The site on this putative quinol monooxygenase from Plasticicumulans sp. posed a problem of mixed chemistry. Its helices, strands and loops presented basic and acidic side chains alongside aromatic and aliphatic ones, so an antibody Fv had to accommodate charged and nonpolar surface together. All structures and effects on binding described here were computed, and none was measured.

The target sequence was: MLTVIARIEARPEFAACLKQAMLALLAPTRAEPGCLAYELLESSDDPALIFFHERWADRDALEAHWQSAHLLAYRDATKGWIDRRELTVLRPVEP

The starting Fv was: VH: DVQLQESGPSLVKPSQTLSLTCSVTGDSISSNAWSWIRKFPGNRLEYMGYVYYRDSTRYNPSLKSRISITRDTSKNQYYLDLNSVTTEDTATYYCANITLDYWGQGTLVTVSA VL: DIVLTQSPATLSVTPGNSVSLSCRASQSVFAFLHWYQQKSHESPRLLIKYAKTLNSGIPSRFSGSGSGTDFTLSINSVETEDFGMYFCQQDLNELTTFGGGTKLEIK

Co-folded model of the target and the binder:
Amino acid sequence: MLTVIARIEARPEFAACLKQAMLALLAPTRAEPGCLAYELLESSDDPALIFFHERWADRDALEAHWQSAHLLAYRDATKGWIDRRELTVLRPVEP
Amino acid sequence: DVQLQESGPSLVKPSQTLSLTCSVTGDSISSNAWSWIRKFPGNRLEYMGYVYYRDSTRYNPSLKSRISITRDTSKNQYYLDLNSVTTEDTATYYCANITLDYWGQGTLVTVSA
Amino acid sequence: DIVLTQSPATLSVTPGNSVSLSCRASQSVFAFLHWYQQKSHESPRLLIKYAKTLNSGIPSRFSGSGSGTDFTLSINSVETEDFGMYFCQQDLNELTTFGGGTKLEIK
């Protein structure tokens, strides 16, 4: 099981339209095989600072997501709206 | 069918401003972001920057204040201005969309005294 | 900035043989790495998008693999029309960057 934290700093003038495009990702992503959780979050203090918090069954599911038509269309449509994107892929610490 | 075509001078003198036009057909430039890329002698590609929605721009830091990318949606054209050129700015210049899947044919600009 | 390092700089091959071209990123770009071909006097041509997805109209002898920092473009049974320059390009963040290129030439 993998956790992904995607930290996105929007260009401020595009933050609202970016969030609308991000909202449109939720349903098709949650329907993907191996998607266990997919949440869109925003900073309570900075409307241009946005996060995805994701849970994926395994690496194959996550890599299939990165190749998905809906994610690729989203990245193409939102190119130029984002200042910085950081993705962190995490797994549980095992006892 | 999106098509891009570069136009402008093929020879520019050092210290002058290099000015190029990209003409776009098959799509409106107001609905997307539009890039300039150059290829140096020796085959190195450099992404120069783009112009986007509401004339928002982003430039390669290596070009700093020398570069300006602007657009005219009524002509469906966008432009590159590169100030204070040197012989190191000799390159083939390309216009392209933001996803770099549609490119112009390229135009060679030589900077020479 | 994310630096892409391509190797080898030049690769000589006899037509009919298979080759692999390498692109290494200075930090993870996940799957957001693309491959271009440029022949003499032509514009760059998108071959592979998002590390593995063959672009429309590209022959199936081209394929891409890798994720994170290490990426490979493979050409199965090289044809004479395949000689030219090959570039990797990343678009994870900010302004896009290109690798230094690999020249594929006839042996």

Numbering runs sequentially along each chain rather than by an antibody convention. Antibody residues are labelled heavy-chain or light-chain, and unlabelled residues belong to the target. Each design was made from, and compared with, the best so far, called the parent.

The first design carried glutamine in place of heavy-chain Thr99, which had rested against Asp76, and tryptophan in place of light-chain Asn93, which had hydrogen-bonded to the backbone of Arg85. Predicted engagement of the target waned. The complex could not be modelled reliably, and although both new residues were bulkier, neither could be blamed individually.

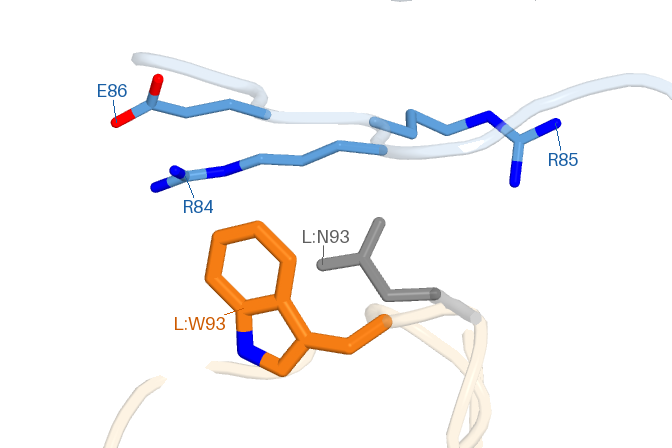
Tryptophan in place of light-chain Asn93 near the target's Arg84, Arg85 and Glu86, with the old side chain gray, the new one orange and target residues blue. The close-ups each come from a single predicted structure, whose polar contacts are dashed; the text goes by what most predictions agree on, which may be fewer bonds.

The second design put valine in place of light-chain Phe30, whose ring had lain against Trp66 and Leu87. Introducing it gave looser predicted binding. No dependable pose emerged, but valine may have been too short to reach this hydrophobic patch.

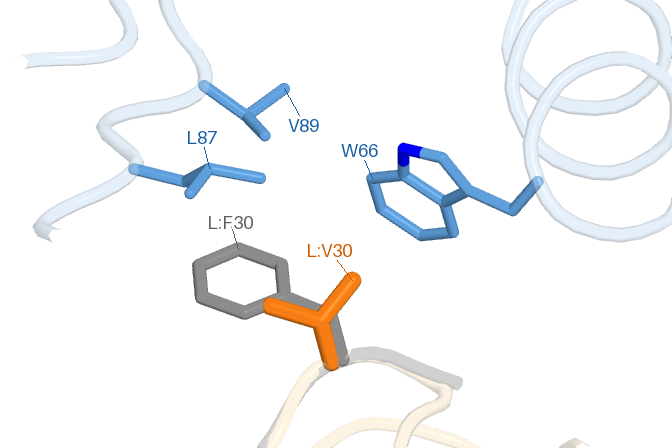
Valine in place of light-chain Phe30, overlaid on the earlier pose near Trp66, Leu87 and Val89.

Next came alanine in place of light-chain Asp91, which had formed salt bridges with Arg75 and Lys79. With this replacement, the Fv was predicted to underperform the parent. Its placement was uncertain, though removing a carboxylate from beside these basic residues was a plausible cause.

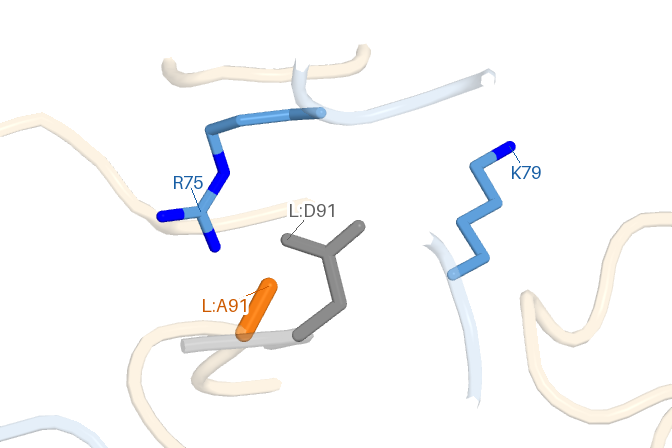
Alanine in place of light-chain Asp91, near Arg75 and Lys79.

The fourth design had aspartate in place of light-chain Ala31, which had touched Trp66. The model suggested that this greatly enhanced recognition, and the design became the parent. The new carboxylate formed a salt bridge with Arg75, while light-chain Asp91 kept its bridge to Lys79 and gained a backbone hydrogen bond to Arg85. Light-chain Thr53 also met Leu72, and light-chain Leu92 settled against Arg85. Giving Arg75 an acidic partner of its own probably seated the light chain better.

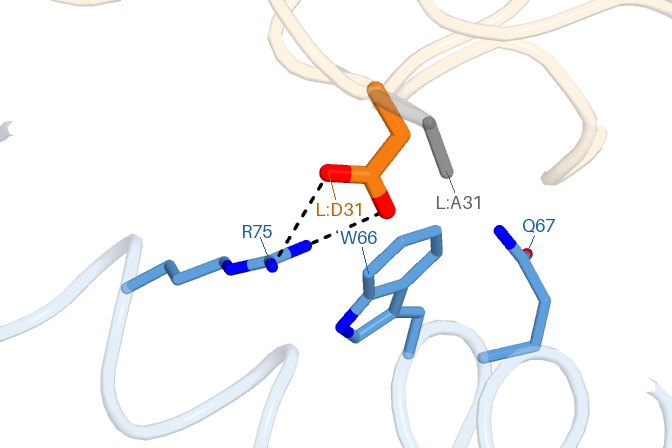
Aspartate in place of light-chain Ala31, near Trp66, Gln67 and Arg75.

The fifth design combined asparagine in place of heavy-chain Ser56, serine in place of heavy-chain Thr57 and leucine in place of light-chain Asp91. The old heavy-chain pair had hydrogen-bonded to Arg11, with the serine also reaching Glu13, and the aspartate had held Lys79 and Arg85. This Fv fell far below the parent in predicted binding and had no trustworthy pose. Loss of the charge facing Lys79 may again have contributed, although the replacements could not be separated.

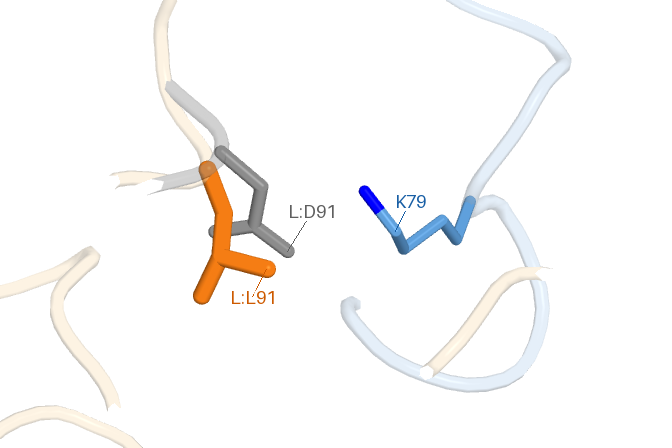
Leucine in place of light-chain Asp91, overlaid on the earlier pose near Lys79.

The sixth design introduced aspartate in place of heavy-chain Tyr53, methionine in place of heavy-chain Ile98 and glutamate in place of light-chain Thr53. The original residues had lain against Phe14, Lys79 and Leu72, respectively. Predicted affinity was greatly diminished. Methionine kept the contact with Lys79, but the aspartate only grazed Phe14, and the glutamate scarcely reached Gln67 and Leu72. Carboxylates are costly to strip of water and probably suited these largely uncharged surfaces poorly.

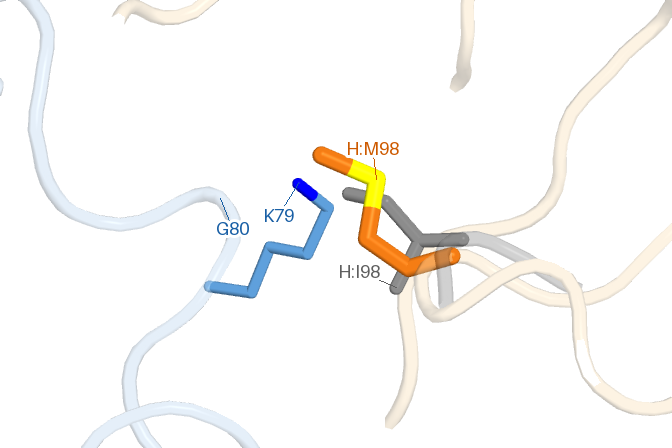
Methionine in place of heavy-chain Ile98, near Lys79 and Gly80.

The seventh design used asparagine in place of heavy-chain Tyr53, glycine in place of heavy-chain Ile98 and serine in place of light-chain Tyr50. The first two positions had covered Phe14 and Lys79, while the light-chain tyrosine had contacted Leu72 and Arg75 and hydrogen-bonded to Asp76. Modelled engagement dropped sharply. No reliable complex was obtained, but every replacement shrank a side chain, so together they probably removed too much contact surface.

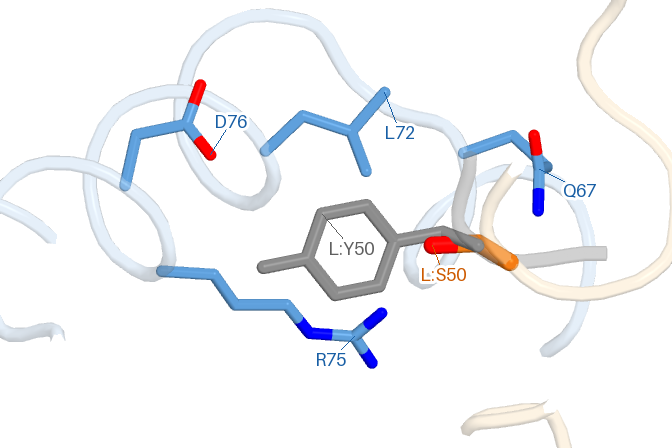
Serine in place of light-chain Tyr50, near Gln67, Leu72, Arg75 and Asp76.

The eighth design put tyrosine in place of light-chain Phe32, which had lain against Arg75 and Arg85. The change yielded tighter predicted binding and was carried forward. The ring stayed against Arg85 and the residue now hydrogen-bonded to it, so the added hydroxyl may have helped in this parent.

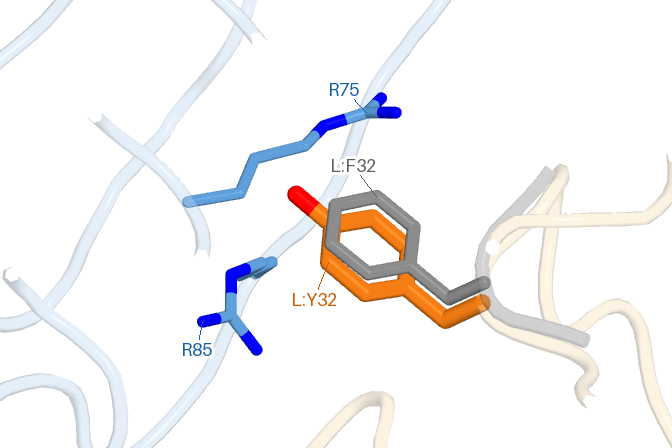
Tyrosine in place of light-chain Phe32, near Arg75 and Arg85.

The ninth design had phenylalanine in place of light-chain Leu92, which had touched Arg85 and bonded to it through the backbone. The Fv appeared roughly to match the parent in computed binding, and the parent was kept. The ring preserved those contacts and reached Leu87. Losses elsewhere, including a backbone hydrogen bond between light-chain Glu94 and Asp83, may have offset the gain.

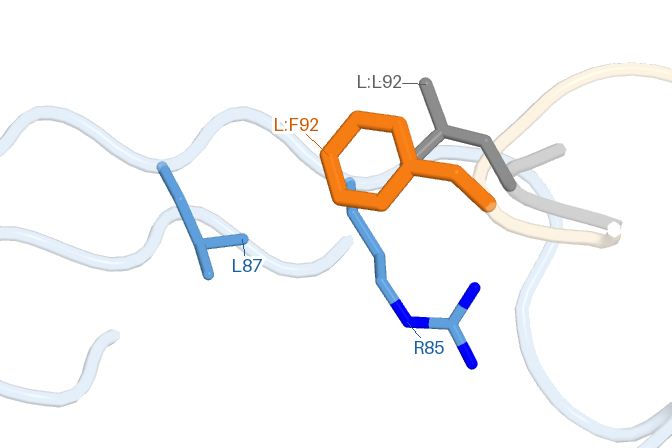
Phenylalanine in place of light-chain Leu92, near Arg85 and Leu87.

In the tenth design, glutamine stood in place of light-chain Asn93, which had contacted Arg84 and hydrogen-bonded to the backbone of Arg85. The model indicated that this hindered recognition. Glutamine retained the hydrogen bond but left Arg84, and the bonds from light-chain Tyr32 to Arg85 and light-chain Glu94 to Asp83 disappeared. As with tryptophan, a larger residue may have fitted poorly beside this strand.

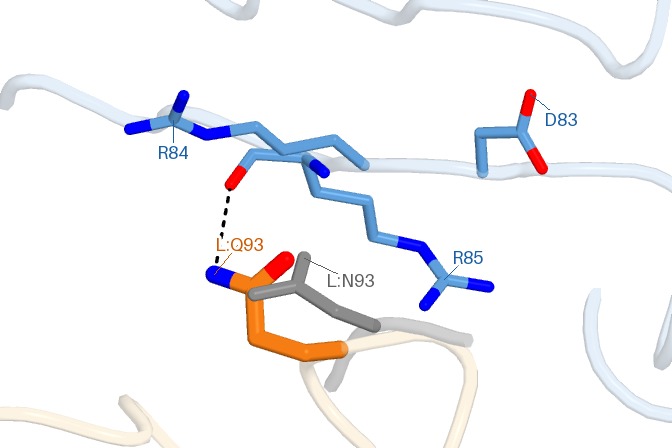
Glutamine in place of light-chain Asn93, near Asp83, Arg84 and Arg85.

The eleventh design paired tyrosine in place of heavy-chain Thr57, whose backbone had bonded to Arg11, with asparagine in place of light-chain Phe30, which had touched Glu86 and Leu87. It was predicted to bind far less well than the parent. The pose shifted, neither new residue held a stable contact, and heavy-chain Tyr53 left Phe14. A small polar residue may have been ill suited to the patch around Leu87, but either replacement could have caused the shift.

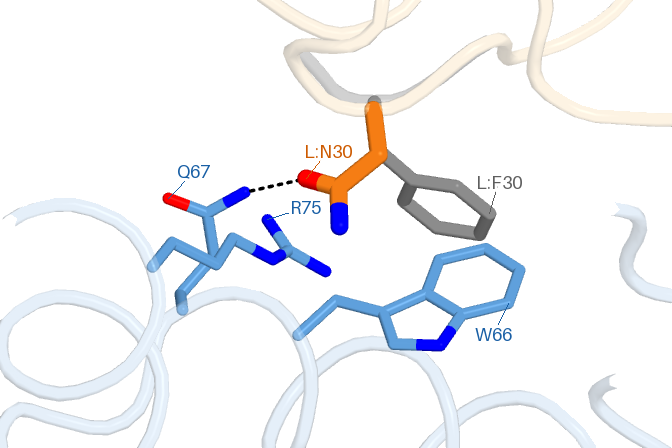
Asparagine in place of light-chain Phe30, with the old binder overlaid on the new pose near Trp66, Gln67 and Arg75.

The twelfth design brought together threonine in place of heavy-chain Tyr52, lysine in place of heavy-chain Arg54 and phenylalanine in place of light-chain Leu92. The tyrosine had contacted Phe14 and hydrogen-bonded to Trp81, the arginine had lacked a consistent partner, and the leucine had held Arg85. Predicted affinity improved, and all three were carried forward. Threonine stayed against Phe14, heavy-chain Tyr53 took up contact with Trp81, and lysine reached Phe14 and the backbone of Glu13. The phenylalanine again touched Leu87. Since it had been neutral alone, the gain probably involved rearrangement of the heavy-chain loop, with neither replacement there isolated.

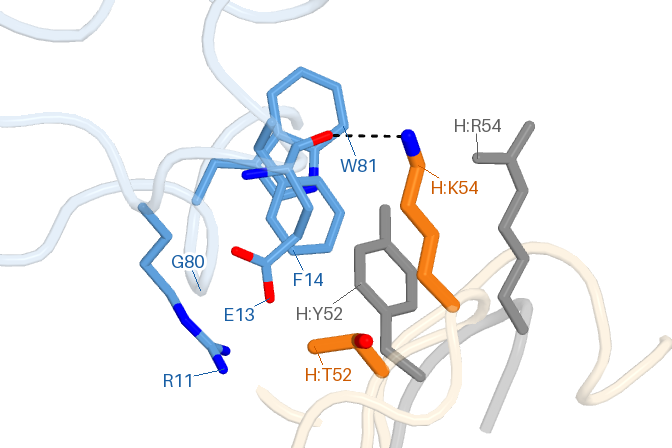
Threonine in place of heavy-chain Tyr52 and lysine in place of heavy-chain Arg54, near Arg11, Glu13, Phe14, Gly80 and Trp81.

The thirteenth design carried arginine in place of light-chain Tyr32, which had contacted Arg75 and Arg85, and serine in place of light-chain Asp91, the partner of Lys79. Predicted engagement weakened greatly, and the pose was unresolved. Adding a positive charge while removing a negative one probably clashed with this basic surface.

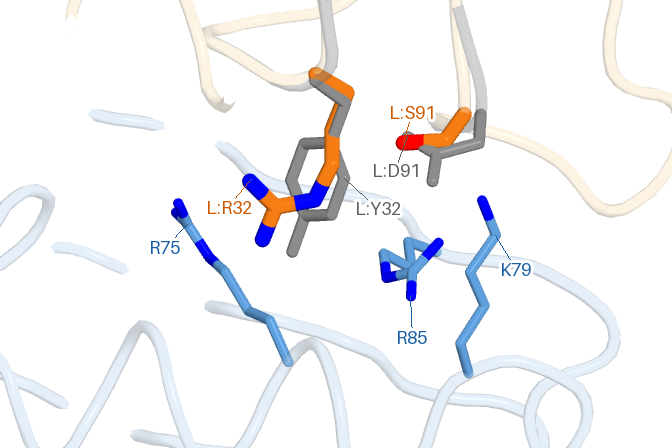
Arginine in place of light-chain Tyr32 and serine in place of light-chain Asp91, overlaid on the earlier pose near Arg75, Lys79 and Arg85.

The fourteenth design put glycine in place of both heavy-chain Lys54, which had engaged Glu13 and Phe14, and heavy-chain Thr57, whose backbone had bonded to Arg11. Making these changes loosened the modelled binding. The first glycine had no lasting contact and the second only brushed Arg11, although heavy-chain Ser56 regained a hydrogen bond to that arginine. Lost contacts and a more flexible loop may both have played a part.

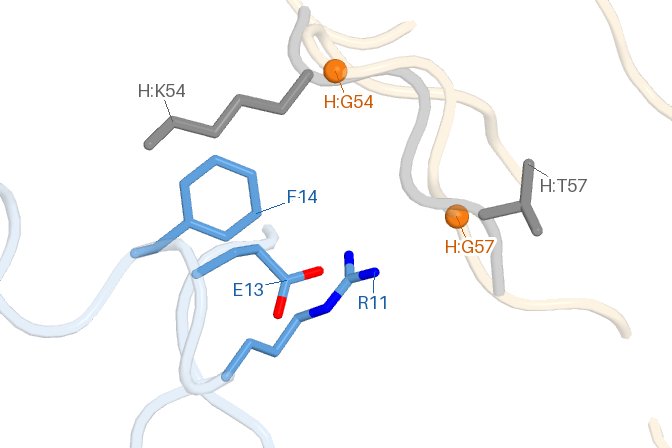
Glycine in place of heavy-chain Lys54 and heavy-chain Thr57, near Arg11, Glu13 and Phe14.

The fifteenth design had isoleucine in place of light-chain Leu95 and aspartate in place of light-chain Thr96, neither of which had consistently touched the target. With these present, the Fv was predicted to outbind the parent, which it succeeded. Isoleucine remained out of contact, whereas aspartate joined light-chain Asp91 in salt-bridging Lys79. This pairing was the likelier source of the gain, although it was not tested alone.

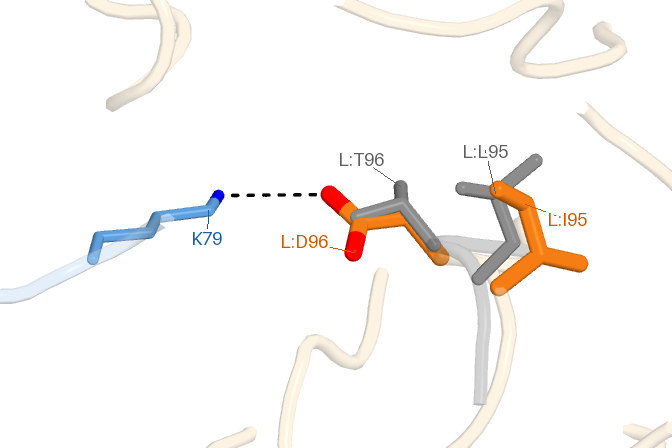
Aspartate in place of light-chain Thr96 and isoleucine in place of light-chain Leu95, near Lys79.

The sixteenth design introduced threonine in place of both heavy-chain Ile98 and light-chain Asp96. The isoleucine had lain along Lys79 and bonded to it through the backbone, and the aspartate had paired with its charge. The model suggested that recognition was severely hindered. The heavy-chain threonine preserved the earlier contacts, but the light-chain threonine lost hold of the target. The missing salt bridge probably mattered, perhaps together with thinner nonpolar cover over the lysine.

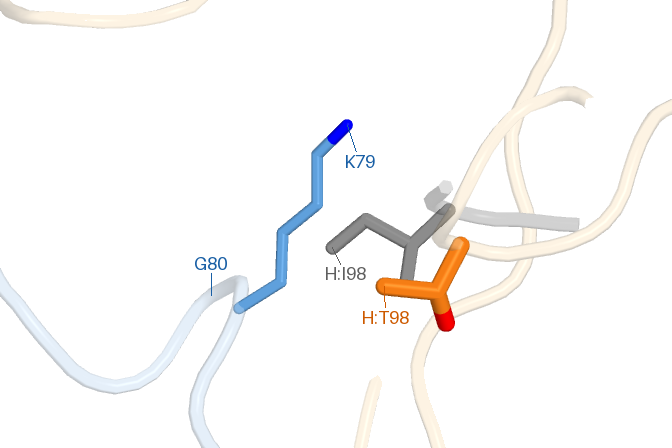
Threonine in place of heavy-chain Ile98, near Lys79 and Gly80.

The seventeenth design put leucine in place of light-chain Phe30, then against Trp66 and Leu87. This Fv about equalled the parent in predicted binding and was not adopted. Leucine kept the contact with Leu87 but not Trp66, and light-chain Phe92 also left Leu87. Although the parents differed, the contrast with valine and asparagine suggested that hydrophobic reach mattered more than aromaticity.

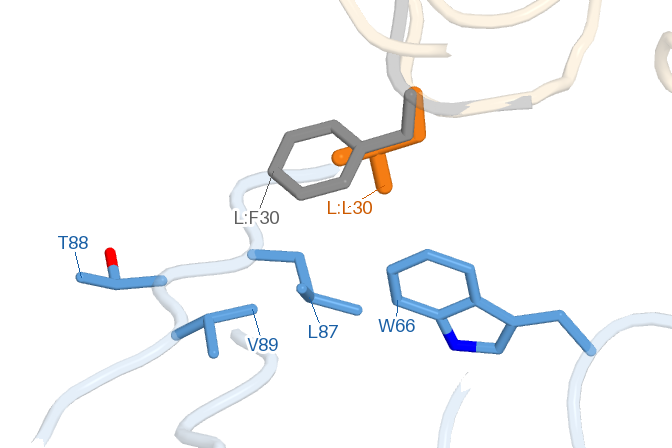
Leucine in place of light-chain Phe30, near Trp66, Leu87, Thr88 and Val89.

The eighteenth design restored phenylalanine in place of light-chain Tyr32, which had lain against Arg75 and Arg85 and hydrogen-bonded to the latter. Predicted affinity was essentially retained, and the parent stood. The ring still touched both arginines without the hydrogen bond. The hydroxyl thus seemed dispensable in this background, and the contacts did not explain why it had helped only earlier.

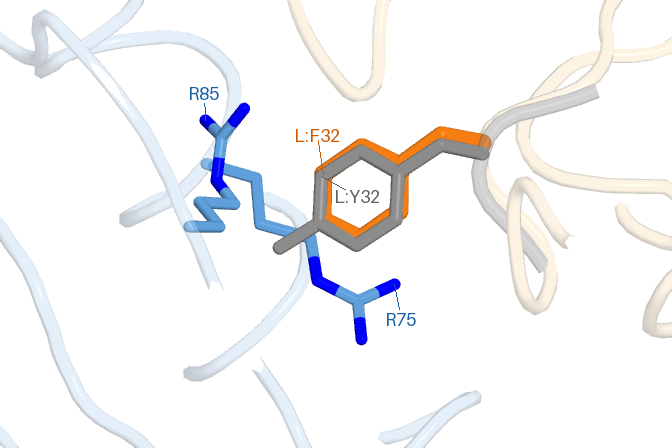
Phenylalanine in place of light-chain Tyr32, near Arg75 and Arg85.

The fifteenth design was the best overall, with a confidently modelled interface and far better predicted binding than the starting Fv. It had acquired heavy-chain Thr52 and Lys54 and light-chain Asp31, Tyr32, Phe92, Ile95 and Asp96.

Its sequence was: VH: DVQLQESGPSLVKPSQTLSLTCSVTGDSISSNAWSWIRKFPGNRLEYMGYVTYKDSTRYNPSLKSRISITRDTSKNQYYLDLNSVTTEDTATYYCANITLDYWGQGTLVTVSA VL: DIVLTQSPATLSVTPGNSVSLSCRASQSVFDYLHWYQQKSHESPRLLIKYAKTLNSGIPSRFSGSGSGTDFTLSINSVETEDFGMYFCQQDFNEIDTFGGGTKLEIK

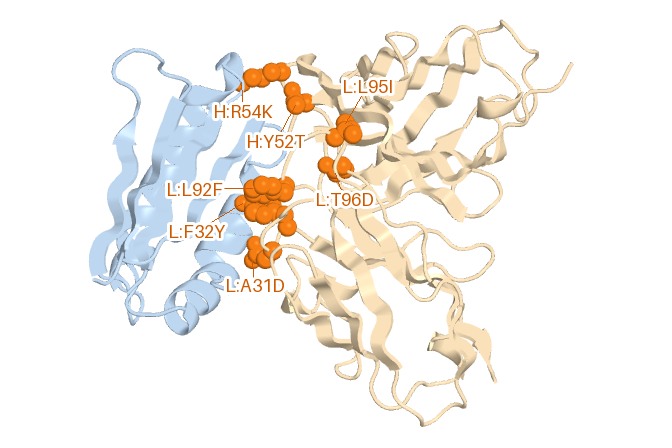
The final complex, with the target pale blue, the Fv pale orange and side chains differing from the start as orange spheres.

Above all, the predictions favored acidic partners for the target's basic residues, with light-chain Asp31 facing Arg75 and light-chain Asp91 and, probably, Asp96 securing Lys79. They also favored an aromatic ring at light-chain position 32 against Arg75 and Arg85, a large hydrophobic residue at light-chain position 30 against Leu87, and a compact asparagine at light-chain position 93 beside the Arg85 backbone. On evidence from combined replacements only, they supported keeping light-chain Tyr50 over Leu72, heavy-chain Ile98 along Lys79, and heavy-chain Tyr53, Lys54 and Thr57 across Trp81, Phe14 and Arg11. They disfavored removing the charge at light-chain position 91 or enlarging position 93 and, less certainly, directing arginine at the basic surface, placing acids against Phe14 or Leu72, or putting glycines in the contacting heavy-chain loops.